Interviewer: The target is an acetyltransferase from Bacillus.

Target sequence: MDARIVQLTHGAEEYIKEIAELWSDNAAETADCELDEEEKTAVQEQIKQYMQSKYGAVFAATNEKHQAVGYAIASLKQDLVSNTLYGQIDEIYVAPEYRRQKMAGKIAAELLNWLERKNVSFVQVYVDTDNESALAFWEETGLEREFFVLSKY

Starting minibinder: MSRRKEVRFMARLMDGPELFPDGDLDEYVERIVRIFRRRGLDRLADAAERRYEAIRARNERERQ

Backbone model:
Amino acid sequence: MDARIVQLTHGAEEYIKEIAELWSDNAAETADCELDEEEKTAVQEQIKQYMQSKYGAVFAATNEKHQAVGYAIASLKQDLVSNTLYGQIDEIYVAPEYRRQKMAGKIAAELLNWLERKNVSFVQVYVDTDNESALAFWEETGLEREFFVLSKY
Amino acid sequence: MSRRKEVRFMARLMDGPELFPDGDLDEYVERIVRIFRRRGLDRLADAAERRYEAIRARNERERQ
């Protein structure tokens, strides 16, 4: 199946609700955290902020029925040391039944193209310590491990 | 460790390219603060309130 990747813009807002559902699915899968309707509304509002900003981008992967089955979110951040912009890959998710179709690679390629057009000094992504498949995916894409973040809550 | 991952997911609601470029800042902040409090994420709720106050103060200075 040939997935279509669409960047959300002011004229293509039809996917906001579907992506909020995928965001909820992502949270349930990775953090045992299922969202209620008010929380999904907050996600929709956040997605709108990213898609409407020149410092953000939201991508949807769609199936043959024009339904969103994956998404990615990226932003431009200011690096305080170099005083330049860098690209943050904020989120990428594909529904489980679509994962064997290289869809994550297609979404990532579009997201990285967007970041390249923004002339960022570097790109980074945070990967959970127990997520070996995501680590392998990003390393195959060309990113390298830089440091570990340790925290106390 | 699902609590750590829950915190990271919920913290995403505070993040953004320009957290509040346009739209109703008050309503959004009230919503995410309510969400954080309901989930027992008081440190995130406090952080959201502080960031909102800082943005509001900056916007007021820029209008003058």

Designer: Every structure and every effect on binding described here is a computed prediction, not a measurement.

Interviewer: The first step is P21V, at a binder loop proline that grazes target Gln49. What happens?

Designer: Predicted binding is unchanged. Valine makes no lasting contact, so that light touch probably matters little. The starting design remains the parent sequence, on which changes are made.

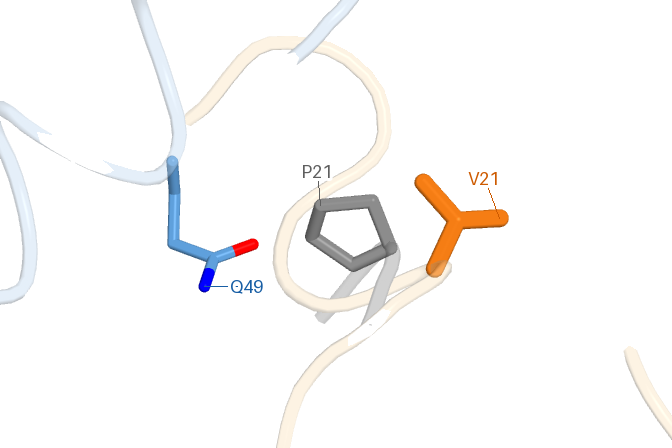
P21V beside target Gln49, with the old side chain gray, the new one orange and target residues blue. In every panel, a dashed line is a polar contact in that particular model; the text follows the consensus of the predictions, so the two can differ.

Interviewer: And S2F? Ser2, at the binder's N-terminus, brushes target Ala31 and Asp32.

Designer: There is no predicted gain or loss. The ring only skims Ala31, apparently finding nowhere to bury itself.

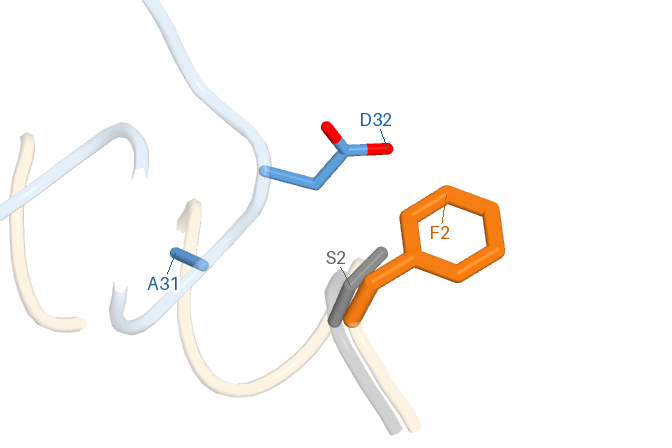
S2F with target Ala31 and Asp32.

Interviewer: R12M alters the binder's first helix. Arg12 forms salt bridges with target Asp90 and Glu91 and hydrogen bonds with Tyr50 and, through the backbone, Gln46.

Designer: The prediction holds level. Methionine keeps the backbone bond and packs against target Trp23 and Glu91, which may make up for the missing charge. Arg12 stays.

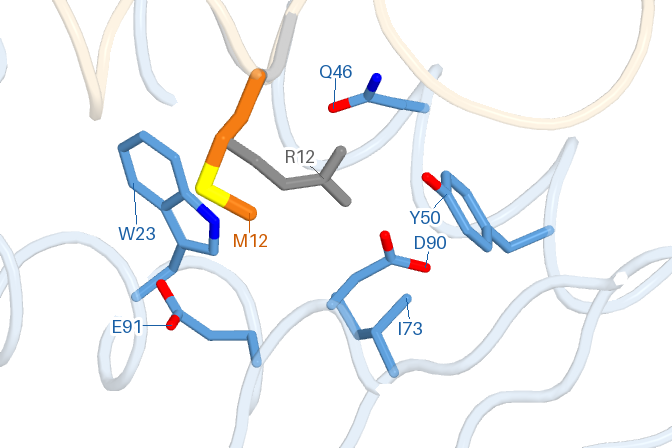
R12M among target Trp23, Gln46, Tyr50, Asp90 and Glu91.

Interviewer: What about N59R, in the binder's third helix, where asparagine has no steady contact with the target?

Designer: It brings a predicted gain and enters the parent sequence. Arg59 makes no steady contact either, though binder Phe20 and Arg31 now pack against target Glu45, and binder Glu27 sits near that like charge. The effect seems indirect, perhaps through helix stability or added positive charge facing an acidic target.

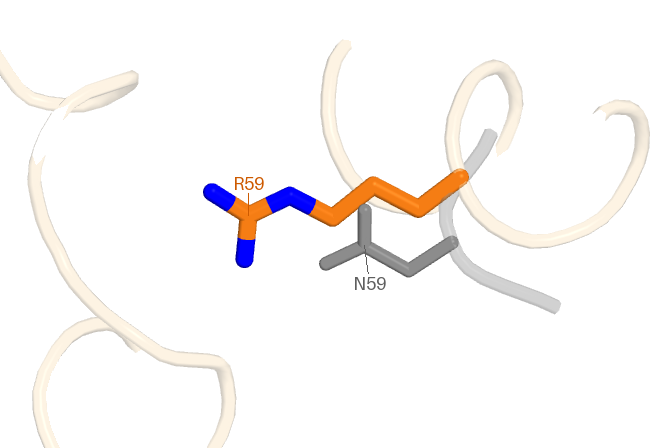
N59R, with no target residue close enough to draw.

Interviewer: F20D replaces a binder loop ring that rests on target Glu45 and Gln49.

Designer: That is a predicted loss. Aspartate holds no contact there, probably because it lacks the ring's broad surface, and its charge is unlikely to suit Glu45.

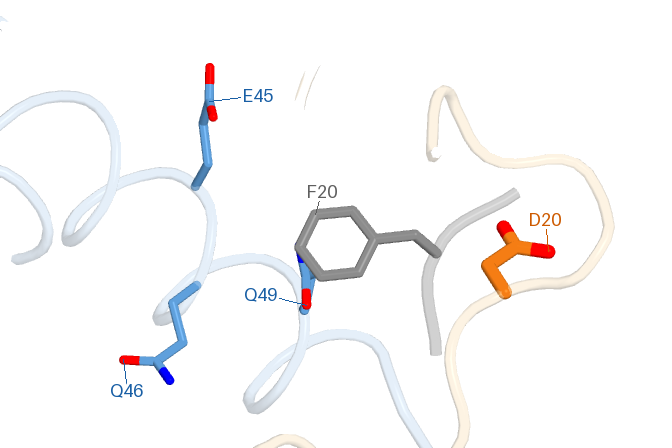
F20D with target Glu45, Gln46 and Gln49.

Interviewer: Suppose K5R, M10S and F20Y come together. Binder Lys5 lies against target Thr30 and Ala31 and pairs with Asp130, Met10 touches target Cys33 and Glu39, and Phe20 covers Glu45 and Gln49.

Designer: The predicted loss is large. The variant cannot be placed on the target with confidence, so its contacts are unknown, and no single change can be blamed.

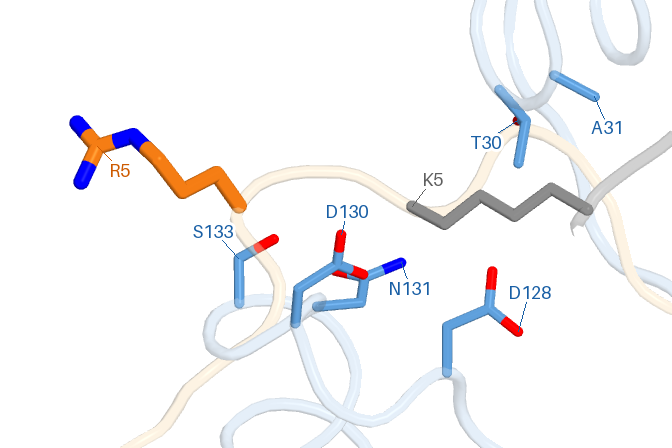
K5R laid onto the parent sequence's pose, near target Thr30, Ala31, Asp128 and Asp130.

Interviewer: F20A trims that same ring on target Glu45 and Gln49 to a methyl group.

Designer: A predicted loss follows. Alanine no longer reaches the target. Since a neutral residue suffers as aspartate does, the missing ring is the likelier common cause than charge.

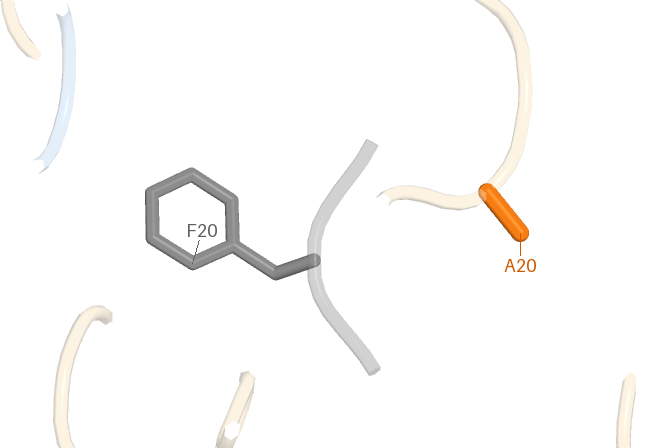
F20A, with the old binder laid onto the new pose and no target residue near enough to draw.

Interviewer: Y28F removes a hydroxyl in the binder's second helix, where Tyr28 packs against target Ala42, Glu45 and Gln46.

Designer: It comes out as a predicted loss. Phenylalanine only grazes Gln49, and binder Phe20 and Arg31 stop packing on Glu45. The hydroxyl may help seat the ring in these polar surroundings, though no hydrogen bond from it to the target appears.

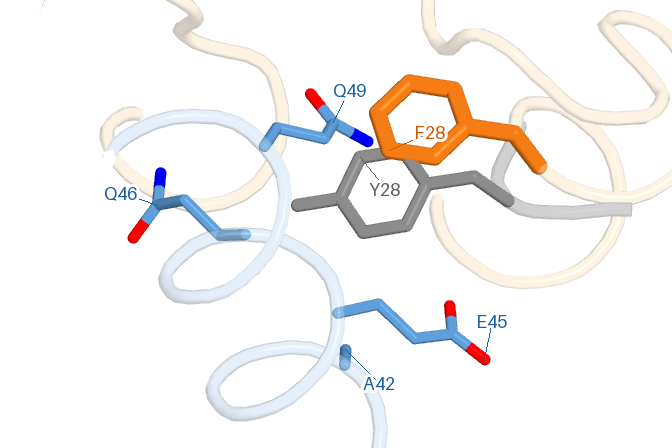
Y28F with target Ala42, Glu45, Gln46 and Gln49.

Interviewer: And Y28F combined with F9M and M10L? Besides Tyr28's patch, that involves binder Phe9, on target Trp23, Asn26, Ala27 and Thr30, and Met10, on Cys33 and Glu39.

Designer: Here the predicted loss is large. Met9 gives up target Thr30, Leu10 gives up Glu39, and Phe28 retains only Glu45. Y28F costs less alone, so thinner packing along the first helix probably adds to it, but the other two changes cannot be separated.

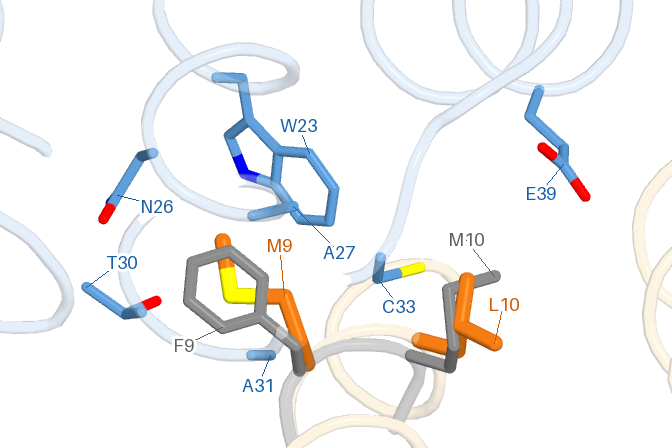
F9M and M10L with target Trp23, Asn26, Ala27, Thr30, Ala31, Cys33 and Glu39.

Interviewer: How does R12V fare? Binder Arg12 now packs against target Asp90 and Glu91, with a salt bridge to Glu91 and its backbone bond to Gln46.

Designer: It gives a predicted loss. Valine keeps the backbone bond and touches target Trp23 but falls short of Glu91. Since methionine is tolerated, length seems more important than charge, although valine is also a poorer helix former.

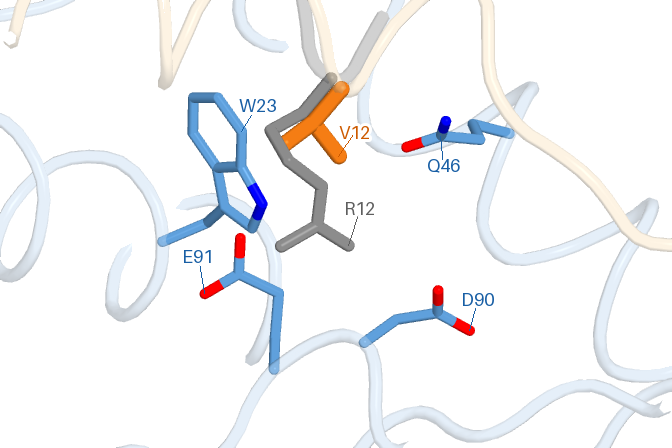
R12V with target Trp23, Gln46, Asp90 and Glu91.

Interviewer: F9H puts a polar ring where binder Phe9 meets target Trp23, Asn26, Ala27 and Thr30.

Designer: Predicted binding is about the same. Histidine leaves Trp23 but stays against Asn26 and Ala27 and hydrogen bonds to Thr30, plausibly an even trade. Phe9 remains.

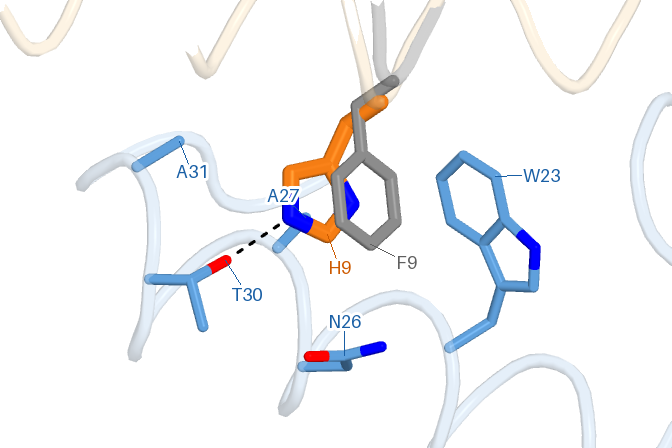
F9H with target Trp23, Asn26, Ala27, Thr30 and Ala31.

Interviewer: Then L19F, in the binder loop, where leucine lies against target Gln49, Tyr50 and Ser53?

Designer: A predicted gain, and the parent sequence takes it up. Phenylalanine keeps those partners and extends to target Tyr55. A larger, flat side chain probably covers this tyrosine-bearing surface more fully.

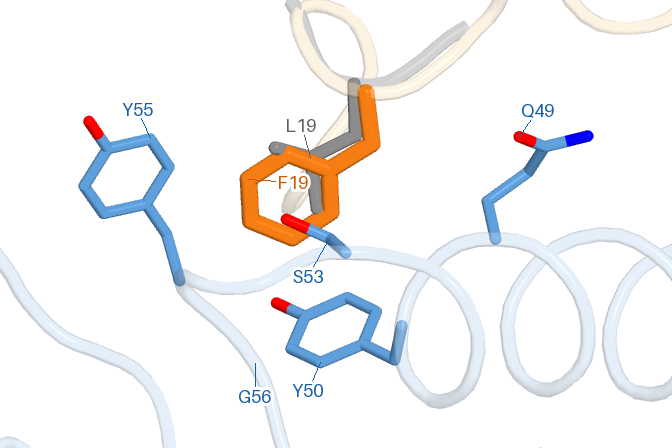
L19F with target Gln49, Tyr50, Ser53, Tyr55 and Gly56.

Interviewer: E27H changes a glutamate in the binder's second helix that sits near the like charge of target Glu45.

Designer: The prediction scarcely moves, so Glu27 stays. Histidine removes the close pairing of negative charges but makes no steady contact, suggesting that any repulsion is mild.

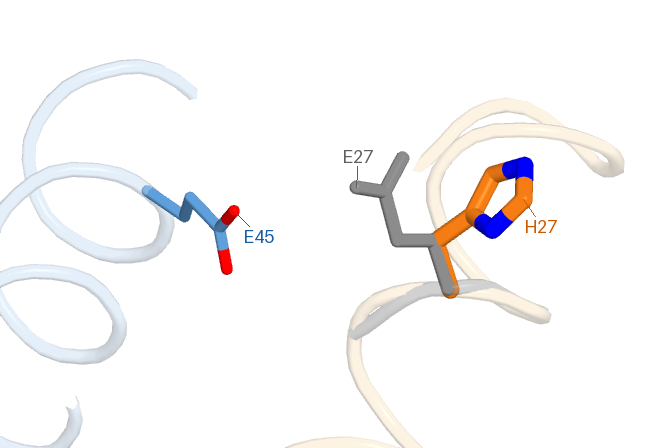
E27H beside target Glu45.

Interviewer: What does Y28R do, where the binder's tyrosine lies on target Ala42, Glu45 and Gln46?

Designer: It produces a predicted loss, even though arginine forms a salt bridge with Glu45 and hydrogen bonds to Gln49 and the Ala42 backbone. Meanwhile binder Leu13 leaves target Trp23, and Phe19 leaves Gln49. The new polar bonds seem to come at the expense of the surrounding fit.

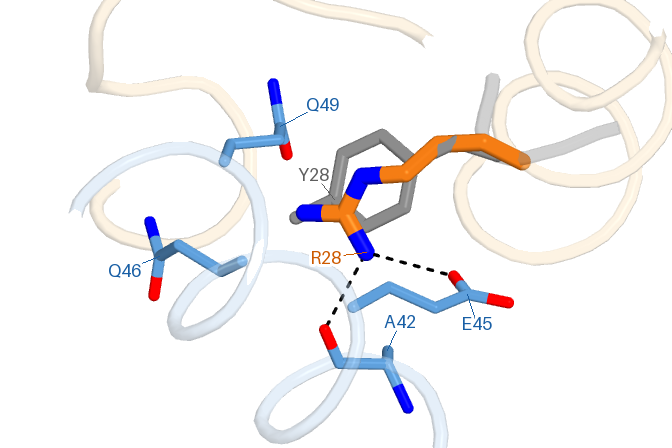
Y28R with target Ala42, Glu45, Gln46 and Gln49.

Interviewer: R12K swaps one positive side chain for another, where binder Arg12 pairs with target Asp90 and Glu91 and bonds to Gln46 through the backbone.

Designer: Neither gain nor loss is predicted, and arginine stays. Lysine lets go of Asp90 but keeps the Glu91 bridge and backbone bond, and packs on target Trp23. That fits the idea that this position needs reach.

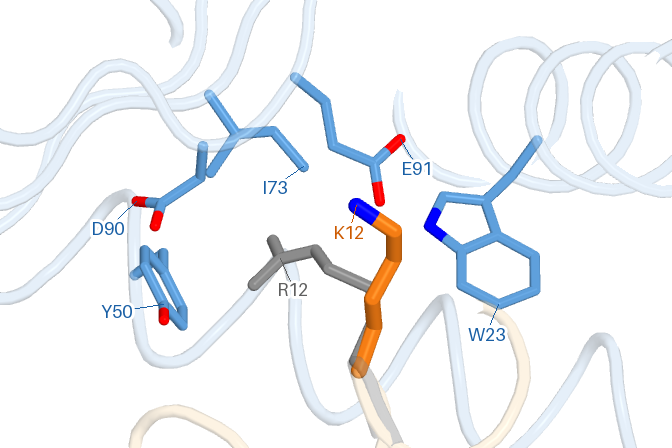
R12K with target Trp23, Tyr50, Asp90 and Glu91.

Interviewer: And D24Y? Asp24, in the binder's second helix, only brushes target Gln49.

Designer: The result is a predicted loss. Tyrosine also just brushes Gln49, while binder Phe19 comes away from target Gln49, Tyr50 and Ser53. New polar contacts to target Tyr50 and Lys77 apparently do not compensate for the displaced loop.

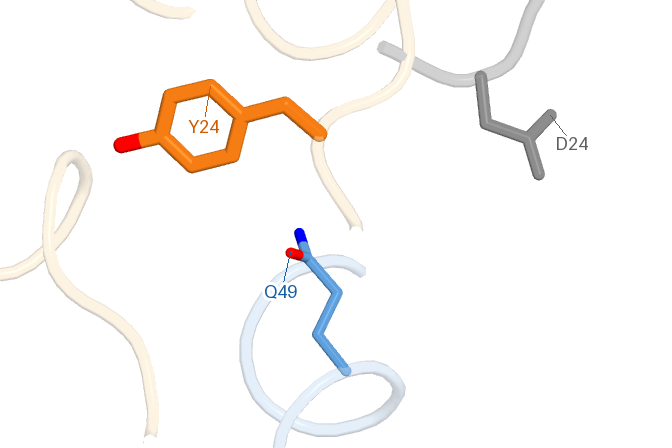
D24Y near target Gln49, with the old binder laid onto the new pose.

Interviewer: Take E6L, V7I and D15N together. In the binder's first helix, Glu6 touches target Cys33 and Val7 touches Tyr153. In its loop, Asp15 has a backbone bond to target Gln46 and lies near Asp90.

Designer: They yield a predicted gain, and all three join the parent sequence. Leu6 and Ile7 offer more nonpolar surface to the same partners. Asn15 keeps the backbone bond, packs on target Tyr50 and removes the like charge near Asp90, while binder Phe19 reaches target Gly56. Better packing and less repulsion may both help, but the credit belongs to the group.

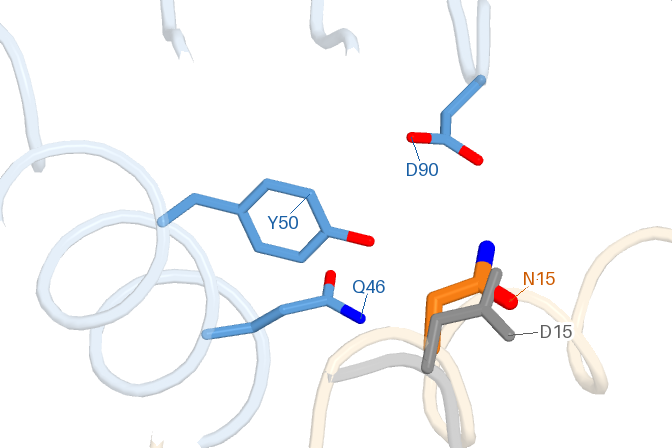
D15N with target Gln46, Tyr50 and Asp90.

Interviewer: What of R12K with R43E and A47E? Binder Arg12 lies on target Trp23 and pairs with Glu91. In the binder's third helix, Arg43 grazes target Lys152 and Tyr153, and Ala47 has no steady contact.

Designer: Predicted binding stays level, so none is kept. Lys12 retains the packing and backbone bond without the salt bridge. Neither glutamate engages the target, which probably explains why they are tolerated.

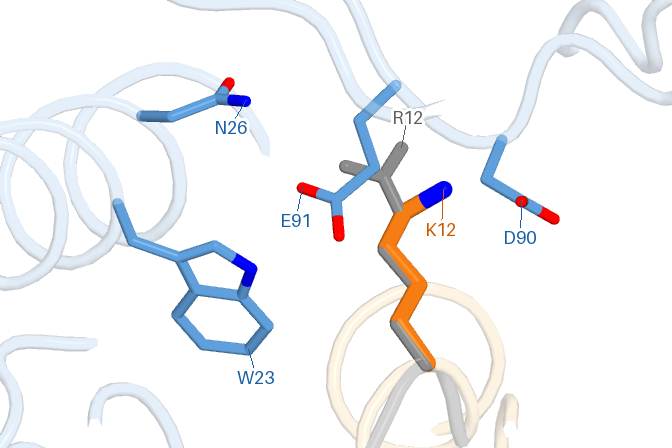
R12K with target Trp23, Asn26, Asp90 and Glu91.

Interviewer: How does Y28R behave in this parent sequence, with binder Tyr28 still against target Ala42, Glu45 and Gln46?

Designer: It shows a large predicted loss. Arginine now merely skims Glu45, Gln46 and Gln49. Binder Arg12 stops packing on target Glu91, Leu13 on Val43, and Phe19 on Gln49. As with the other replacements here, contacts slip elsewhere, suggesting that tyrosine steadies the wider interface.

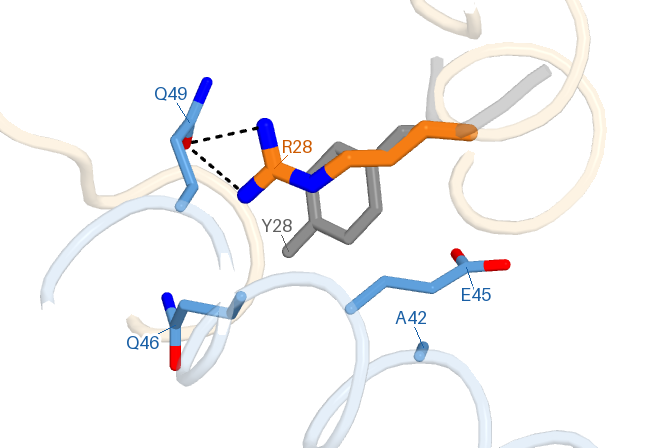
Y28R with target Ala42, Glu45, Gln46 and Gln49.

Interviewer: Which design comes out best overall?

Designer: The one carrying E6L, V7I, D15N, L19F and N59R, with a large predicted gain over the start and a confidently modelled interface.

Its sequence is: MSRRKLIRFMARLMNGPEFFPDGDLDEYVERIVRIFRRRGLDRLADAAERRYEAIRARRERERQ

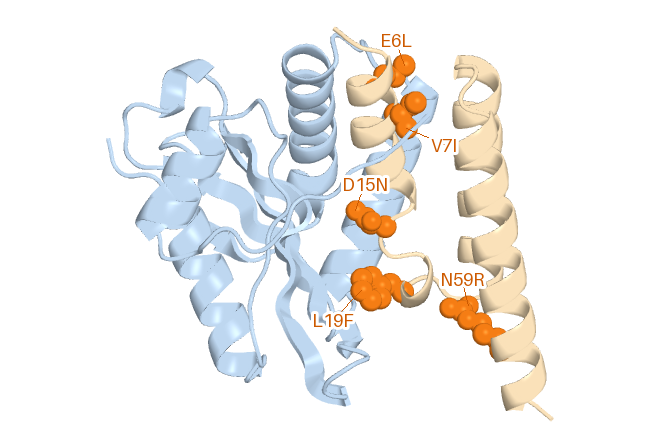
The final complex, with the target pale blue, the binder pale orange and side chains that differ from the start as orange spheres.

Interviewer: What does this target want from a binder?

Designer: The predictions favor aromatic residues along the target's helix from Ala42 to Tyr50 and the loop beyond: binder Tyr28, hydroxyl included, on Ala42, Glu45 and Gln46, Phe20 on Glu45 and Gln49, and Phe19 reaching Tyr50 and Tyr55.

In the binder's first helix, they favor a long side chain at position 12, charged or not, spanning target Trp23 and Glu91. Phenylalanine or histidine suits position 9, against target Asn26 and Ala27. Leu6 and Ile7, with neutral Asn15 in the loop, are favored as a set, and Arg59 helps without a direct contact.

Binder Arg31, Arg34, Arg38 and Arg39 pair with the acidic patch of target Asp36, Glu38, Glu39 and Glu45, though no step tests them.

The predictions argue against small residues at binder position 20, a short one at 12, tyrosine at 24, and trading Tyr28 for phenylalanine or arginine, even when that trade offers a salt bridge.